# Designing a nanobody against a YcfA-like protein

The target is a YcfA-like protein, or possibly one domain of it. The site spans the end of a helix, neighbouring strands and their connecting loops.

Target sequence: MSKLPVISGKECIKALKKVGFVVFRQRGSHITMIREDPQCQVTIPNHKTVAKGTLRAIIRQADLTVDEFTKLL

The binder is a 125-residue nanobody, numbered sequentially along its chain rather than by an antibody scheme.

Starting sequence: QVQLVESGGGSVQAGGSLRLSCAASGKTSSIRIMGWFRQAPGKEREGVAALAVRTGGTYYADSVKGRFTVSLDNAKNTVYLQMNSLKPEDTALYYCAAVVFSGSLGYLVDQESYWGQGTQVTVSA

The two are predicted to dock like this:
């Protein structure tokens, strides 16, 4: 089981852009990103540290493994 | 190199409808996502609707779901925003945007975004 990284919302957004997510909307501290194919929408808390449960959910929604996501960092 | 030109803005009474158009020219075959953003005075620009060009998938802000429809005419390289049941809070400068992907290896991409000049929508109470 790969270790989940400790990262900011900005780092998470930057990583997801590399696999085709684009920023669609910001509402307060939350940023919505969308991906064309496979179609996906995720919401990223733009905090200095993304809670581990939240990050795990984002990675799962993006259809990535923790290892695959960590390589985008 | 993508150029985007919006049209169709104007003034309407609350409850009315408008249809925005955004014509794309240049290297349009590389566009992956087209969308509409808006900015009201004193507020941040926000996404309203987007369309994935290859799949036809659509995305909407919660505040416009059921009232706005984004669509694409590939033959004309034109994306539309049909705005129904307009409210005063929809008043904003509306921008068309396009996202182009580039990169090697098939799964890693670089992104570039292009923006139109904006078209004003004003909804009176």
């Amino acid at each position: 089981m790969s270790k989940l990284p400790v990262i900011s919302g900005k780092e998470c957004i930057k990583a997801l852009k590399k696999v085709g997510f684009v920023v669609f909307r910001q509402r307060g501290s939350h940023i919505t990103m969308i991906r064309e194919d496979p179609q996906c929408q995720v919401t990223i808390p733009n905090h200095k540290t993304v809670a581990k449960g939240t990050l795990r959910a984002i990675i799962r929604q993006a259809d990535l493994t923790v290892d695959e996501f960590t390589k985008l960092l | 190199q993508v150029q985007l030109v919006e049209s169709g803005g104007g003034s309407v009474q609350a409850g009315g409808s408008l249809r925005l158009s955004c014509a794309a020219s240049g290297k349009t075959s590389s566009i992956r996502i087209m969308g509409w953003f808006r900015q009201a005075p004193g507020k941040e620009r926000e996404g309203v609707a987007a369309l994935a060009v290859r799949t036809g998938g659509t995305y909407y802000a919660d505040s416009v779901k059921g009232r706005f429809t984004v669509s694409l005419d590939n033959a004309k390289n034109t994306v539309y925003l049909q705005m129904n049941s307009l409210k005063p809070e929809d008043t904003a400068l509306y921008y068309c945007a396009a996202v182009v992907f580039s990169g090697s290896l098939g799964y890693l991409v670089d992104q570039e975004s292009y923006w139109g000049q904006g078209t004003q929508v004003t909804v009176s109470a």

All structures and effects here are computed, by comparing predicted interfaces, and none is measured. Each design makes replacements in the binder and is compared with the current lead, initially the starting sequence.

## CDR3 beside the target's Val22

What E112F produces is much tighter predicted binding. The binder's Glu112, in CDR3, has no steady target contact, whereas Phe112 rests against the target's Val22. Covering a hydrophobic side chain with an aromatic ring plausibly explains the gain, although contacts also shift elsewhere. This design becomes the current lead.

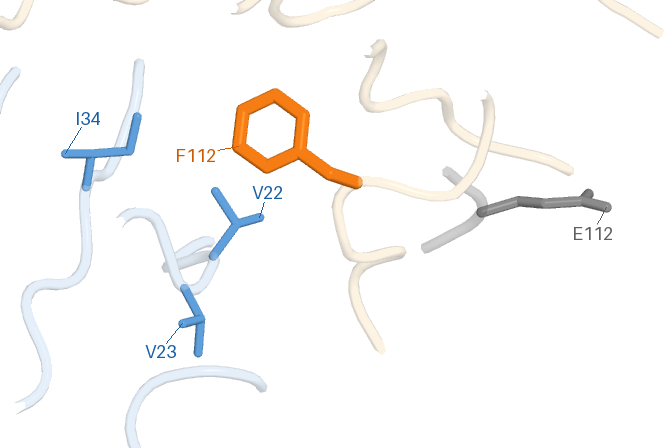
E112F near the target's Val22, Val23 and Ile34, with the old binder overlaid on the new pose: old side chain gray, new orange, target residues blue. Throughout, dashed lines are the polar contacts of just the one model drawn; the description keeps to bonds found in a majority of the models.

## CDR1 and CDR2 along the target's Ile34 to Gln39

Predicted affinity for the A52F/G57R/Y59F/D110T variant goes down sharply. In CDR2, Phe52 spreads across the target's Ile34, Arg35 and Glu36, and Arg57 hydrogen-bonds to Glu36 and Gln39. Thr110 in CDR3 bonds to the target's Lys17 backbone. Phe59, however, lacks tyrosine's hydroxyl and loses the bond to the target's Arg35 backbone. No single replacement can be blamed.

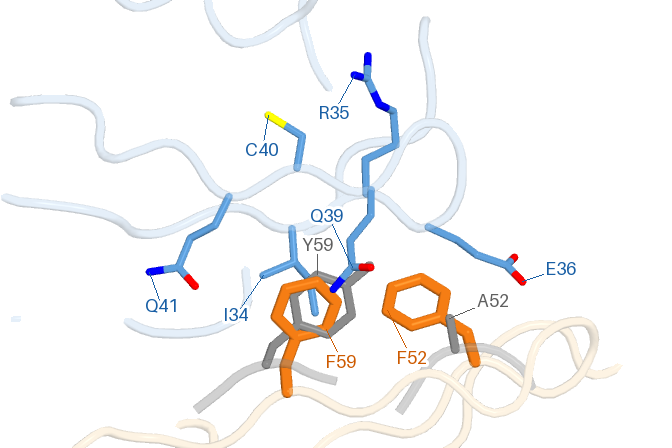
Y59F and A52F beside the target's Ile34, Arg35, Glu36 and Gln39.

Against the current lead, I33V is predicted to make a poorer binder. Ile33 in CDR1 leans on the target's Ile34, while valine, one carbon shorter, only grazes Glu36. Reach seems to matter here.

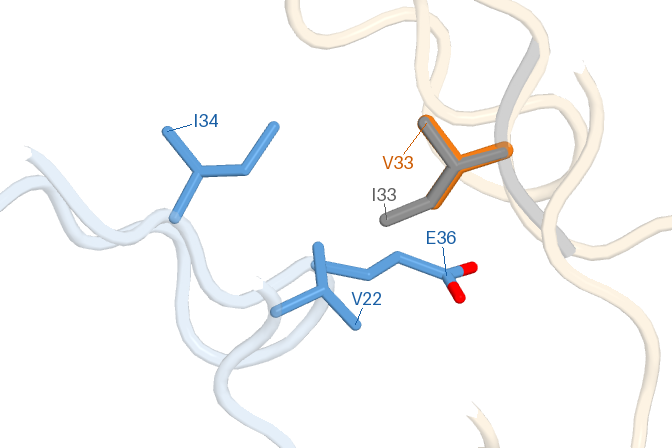
I33V near the target's Val22, Ile34 and Glu36.

In the computational screen, G57R alone is predicted to weaken binding. Gly57 hardly meets the target's Gln39; arginine lies against it and hydrogen-bonds to both it and the Glu36 backbone. Meanwhile, the binder's Ile33 loses the target's Ile34, which may offset those gains. Added hydrogen bonds do not guarantee improvement.

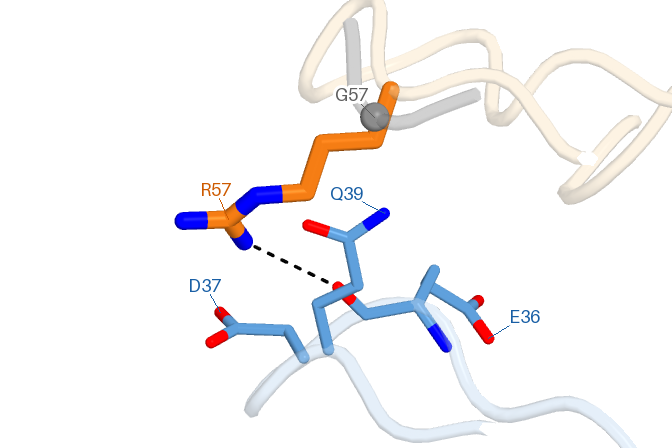
G57R beside the target's Glu36, Asp37 and Gln39.

Carrying A52V, the binder is improved in predicted binding. Alanine and valine both touch the target's Glu36, but valine may fill the space better. The binder's Ile33 shifts from the target's Ile34 to Glu36, and its Tyr59 gains packing and a hydrogen bond at the target's Cys40. A52V joins E112F in the current lead.

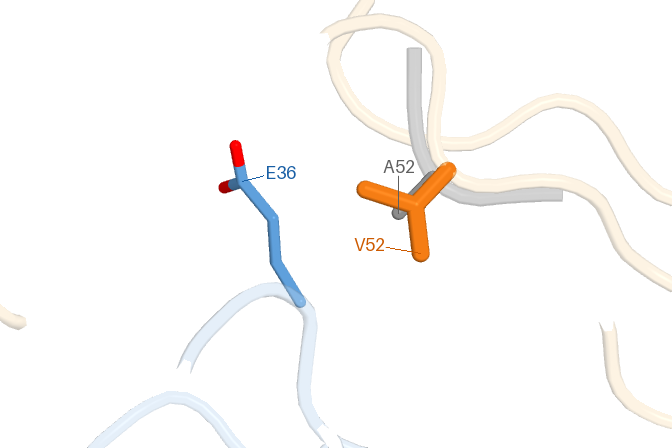
A52V beside the target's Glu36.

## CDR3 and the end of the target's helix

The V100T variant is expected to be about as able to bind as the current lead. Neither valine nor the similarly shaped threonine at this CDR3 position holds a contact with the target, so the added hydroxyl has no evident partner there.

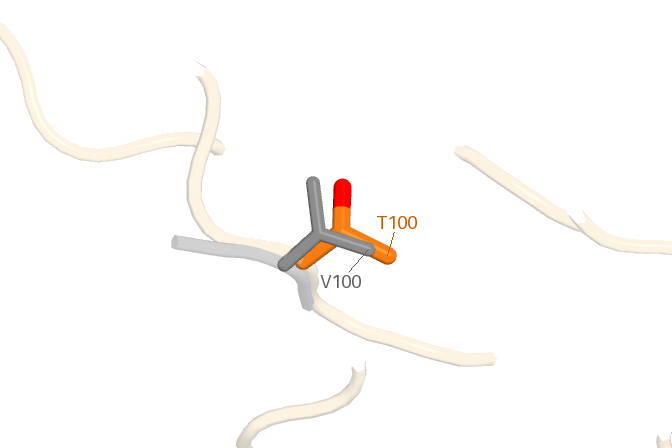
V100T, with no target residue close enough to draw.

What Y107K produces is essentially unaltered predicted binding. The binder's Tyr107 only brushes the target's Lys18, Val19 and Gly20, and lysine brushes just Lys18. Such a loose contact apparently tolerates a positive charge.

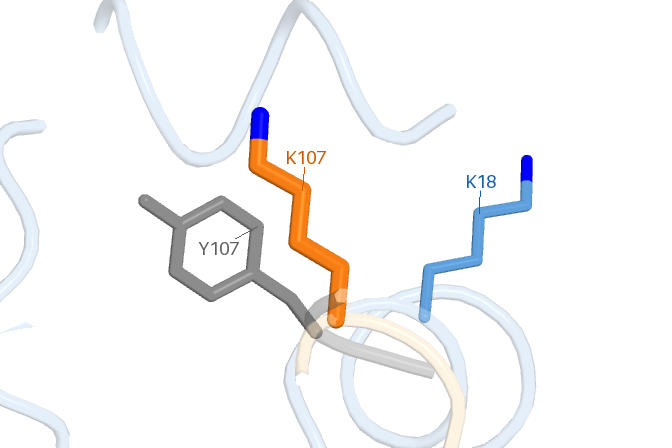
Y107K near the target's Lys18.

Predicted affinity for the Q111R variant stays about the same. The binder's Gln111 lies against the target's Lys17 and Val22 and hydrogen-bonds to the backbone of Phe21 and Val23. Arginine keeps only a glancing touch on Val22. The binder's Asp110 picks up Lys17 and may partly compensate, but the contacts do not fully explain this tolerance.

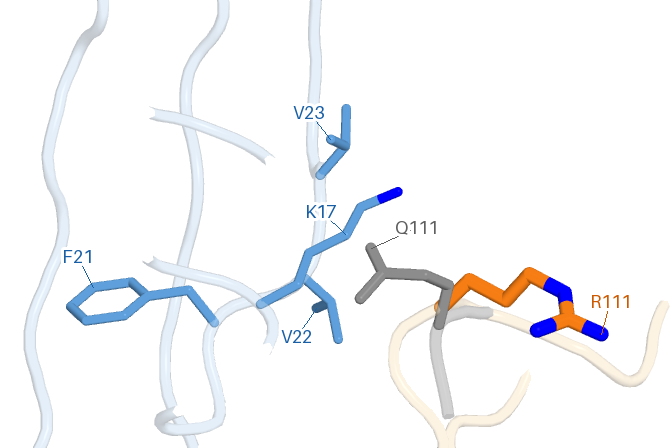
Q111R near the target's Lys17, Phe21, Val22 and Val23.

Against the current lead, Y107H is predicted to leave binding much as it is. Histidine settles on the target's Val19, where tyrosine only skims the helix end, yet the closer contact brings no clear benefit.

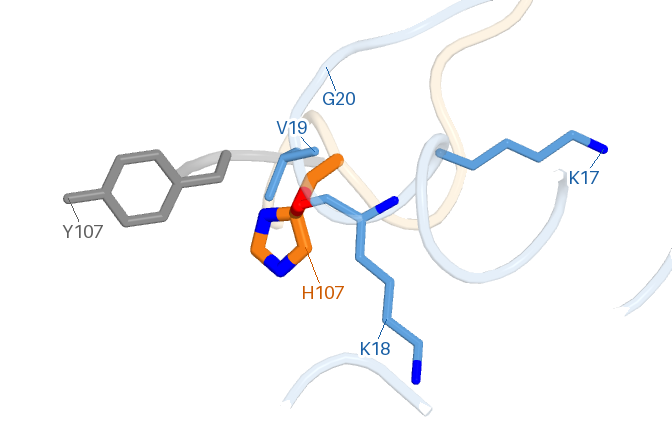
Y107H near the target's Lys17, Lys18, Val19 and Gly20, with the old binder overlaid on the new pose.

In the screen, G57S/Y107S/V109T/D110I is predicted to weaken binding. Ser57 meets the target's Gln39, Ser107 has no steady contact, Thr109 trades Gly20 for Lys17, and Ile110 covers Val22. The binder's Gln111 loses its packing and its bond to the target's Phe21. Since Q111R tolerates similar losses, these alone may not explain the decline.

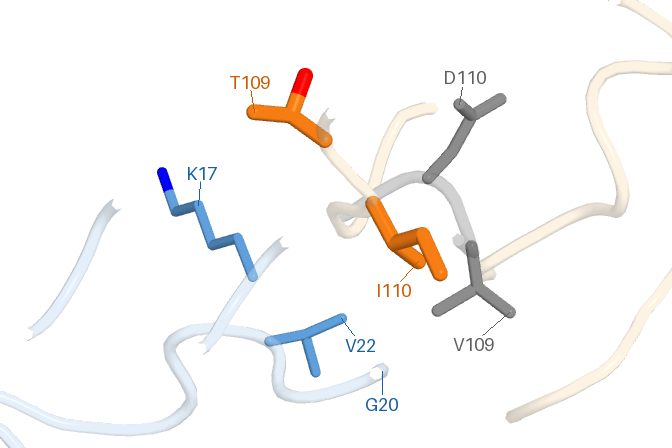
D110I and V109T near the target's Lys17, Gly20 and Val22.

Carrying L105T, the binder is practically unchanged in predicted binding. This CDR3 position makes no lasting target contact as either leucine or the smaller, more polar threonine. The current lead remains E112F/A52V.

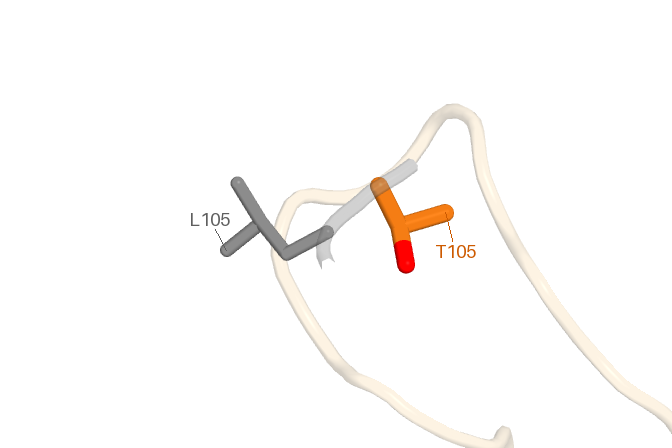
L105T, with the old binder overlaid on the new pose and no target residue close enough to draw.

## CDR2 and its neighbours around the target's Gln39

The Y59T variant is expected to be far less able to bind. The binder's Tyr59 spans the target's Ile34, Gln39, Cys40 and Gln41 and hydrogen-bonds to the backbone of Arg35 and Cys40. Threonine touches only Phe24 and Ile34, and the neighbouring Thr58 loses its bond to the target's Gln39. A hydroxyl seems insufficient without the ring that carries it to the target.

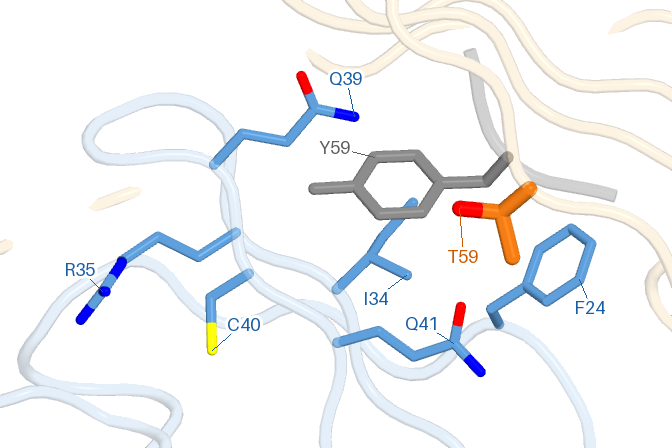
Y59T among the target's Phe24, Ile34, Arg35, Gln39, Cys40 and Gln41.

What I33L/A50P/G57A/T58P produces is much weaker predicted binding. In the current lead, Ile33 touches the target's Glu36, Ala50 sits on Phe24, Gly57 grazes Gln39, and Thr58 bonds to Gln39 through its backbone. The variant has no reliable modelled pose, so new contacts cannot be read. Proline restricts the backbone and lacks an amide hydrogen, so it may distort CDR2, but no replacement is isolated.

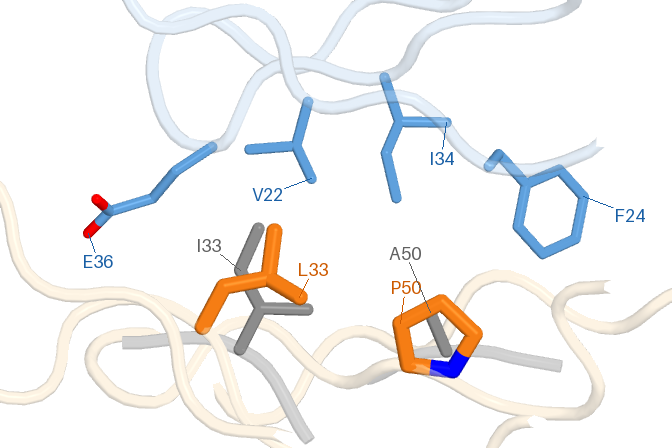
I33L and A50P near the target's Val22, Phe24, Ile34 and Glu36.

Predicted affinity for the G57Y variant stays roughly level. Tyrosine lies on the target's Gln39, which glycine scarcely reaches, but the binder's Thr58 and Tyr59 lose their contacts with it. The exchange appears even. Because this bulky ring is tolerated, size alone is unlikely to explain the G57R result.

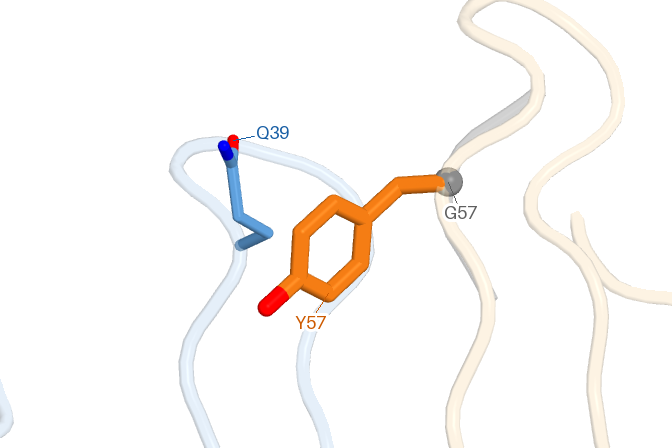
G57Y beside the target's Gln39.

## Across the CDR loops

Against the current lead, I33V/R54Y/L108R/F112I is predicted to make a far poorer binder. The replaced residues touch the target's Glu36, Asp37, Lys18 and Val22, respectively, and the variant's pose is too uncertain to interpret. Tyrosine cannot reproduce the salt bridge from the binder's Arg54 to Asp37, and Arg108 could repel Lys18. Both are possible causes, as are the smaller side chains at 33 and 112.

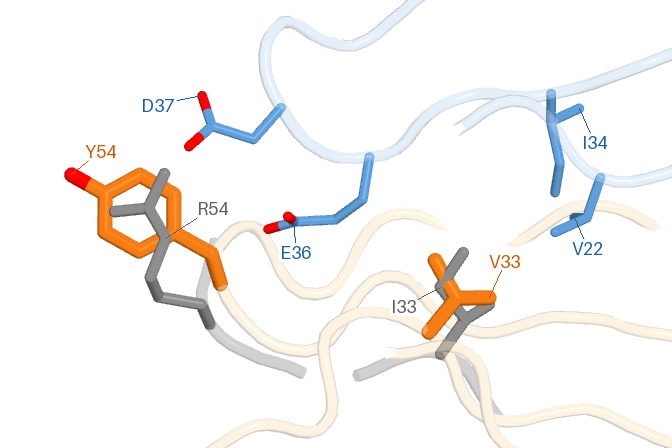
R54Y and I33V near the target's Val22, Ile34, Glu36 and Asp37.

In the screen, M34L/V100T/F101E/L105T is predicted to strengthen binding. None of these CDR1 and CDR3 positions has a steady target contact before or after, so contacts do not explain the gain. V100T and L105T are each neutral alone, which suggests a role for M34L, F101E or the combination, perhaps through loop shape. All four enter the current lead.

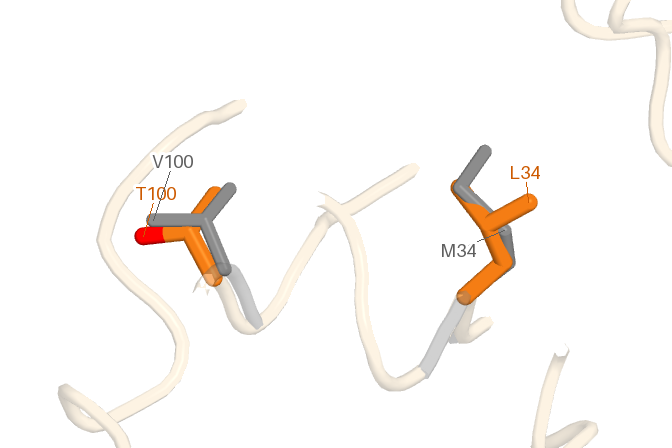
M34L and V100T, with no target residue close enough to draw.

Carrying Q111Y, the binder is severely impaired in predicted binding. Like arginine, tyrosine gives up glutamine's backbone bonds and barely reaches the target's Val22. Here, though, the binder's Tyr107 also loses the target's Lys17 and Lys18, and its Val109 loses Gly20. The rigid ring may displace CDR3 where flexible arginine can adapt, although the two are tested on different leads.

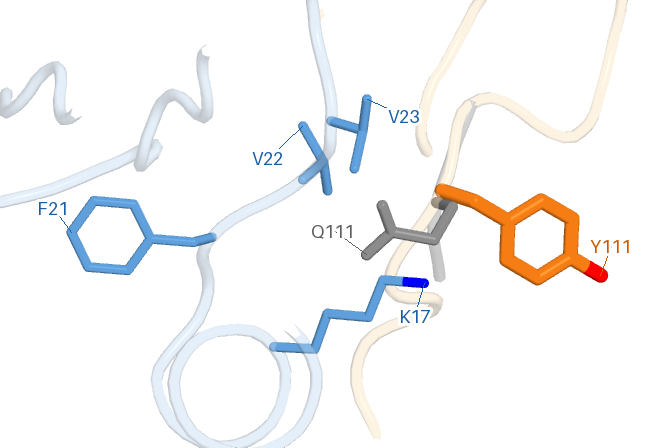
Q111Y near the target's Lys17, Phe21, Val22 and Val23.

## What the target wants

The best design overall carries M34L/A52V/V100T/F101E/L105T/E112F. Its modelled interface is confident, and it is predicted to bind far better than the starting nanobody.

Final sequence: QVQLVESGGGSVQAGGSLRLSCAASGKTSSIRILGWFRQAPGKEREGVAALVVRTGGTYYADSVKGRFTVSLDNAKNTVYLQMNSLKPEDTALYYCAAVTESGSTGYLVDQFSYWGQGTQVTVSA

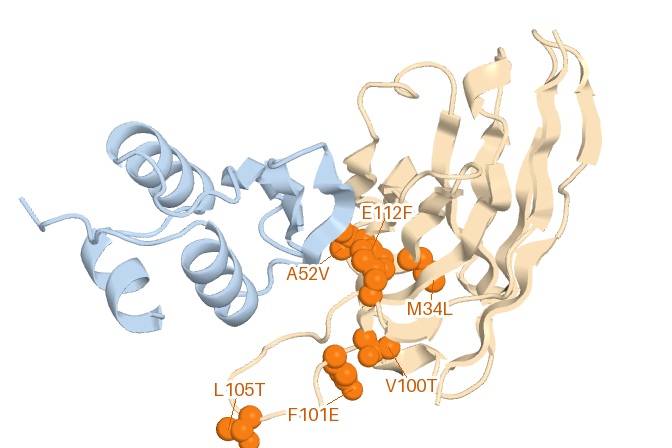
The whole final complex, with the target pale blue, the binder pale orange and side chains that differ from the start as orange spheres.

The predictions favor hydrophobic cover for the target's Val22, supplied by Phe112 alongside Val99. They favor tyrosine at binder position 59, with both the reach and the hydroxyl to engage the target from Ile34 to Gln41. Near the target's Glu36, they prefer valine to alanine at binder position 52, and isoleucine to valine at 33. Gln111 fits the target's Phe21 and Val23 backbone, though arginine is tolerated.

The final model also pairs the binder's Arg32, Arg54 and Glu46 with the target's oppositely charged Glu36, Asp37 and Arg25, respectively, while the binder's Phe37, Gly47 and Ala50 meet the target's Phe24. None of these binder positions is tested alone.

Binder positions 100, 105 and 107 accept the single replacements tried, and Leu34 and Glu101 are supported only as part of their group. The predictions argue against threonine at 59, tyrosine at 111, arginine at 57 and, less certainly, prolines in CDR2. They favor judging each new contact together with what its neighbours lose.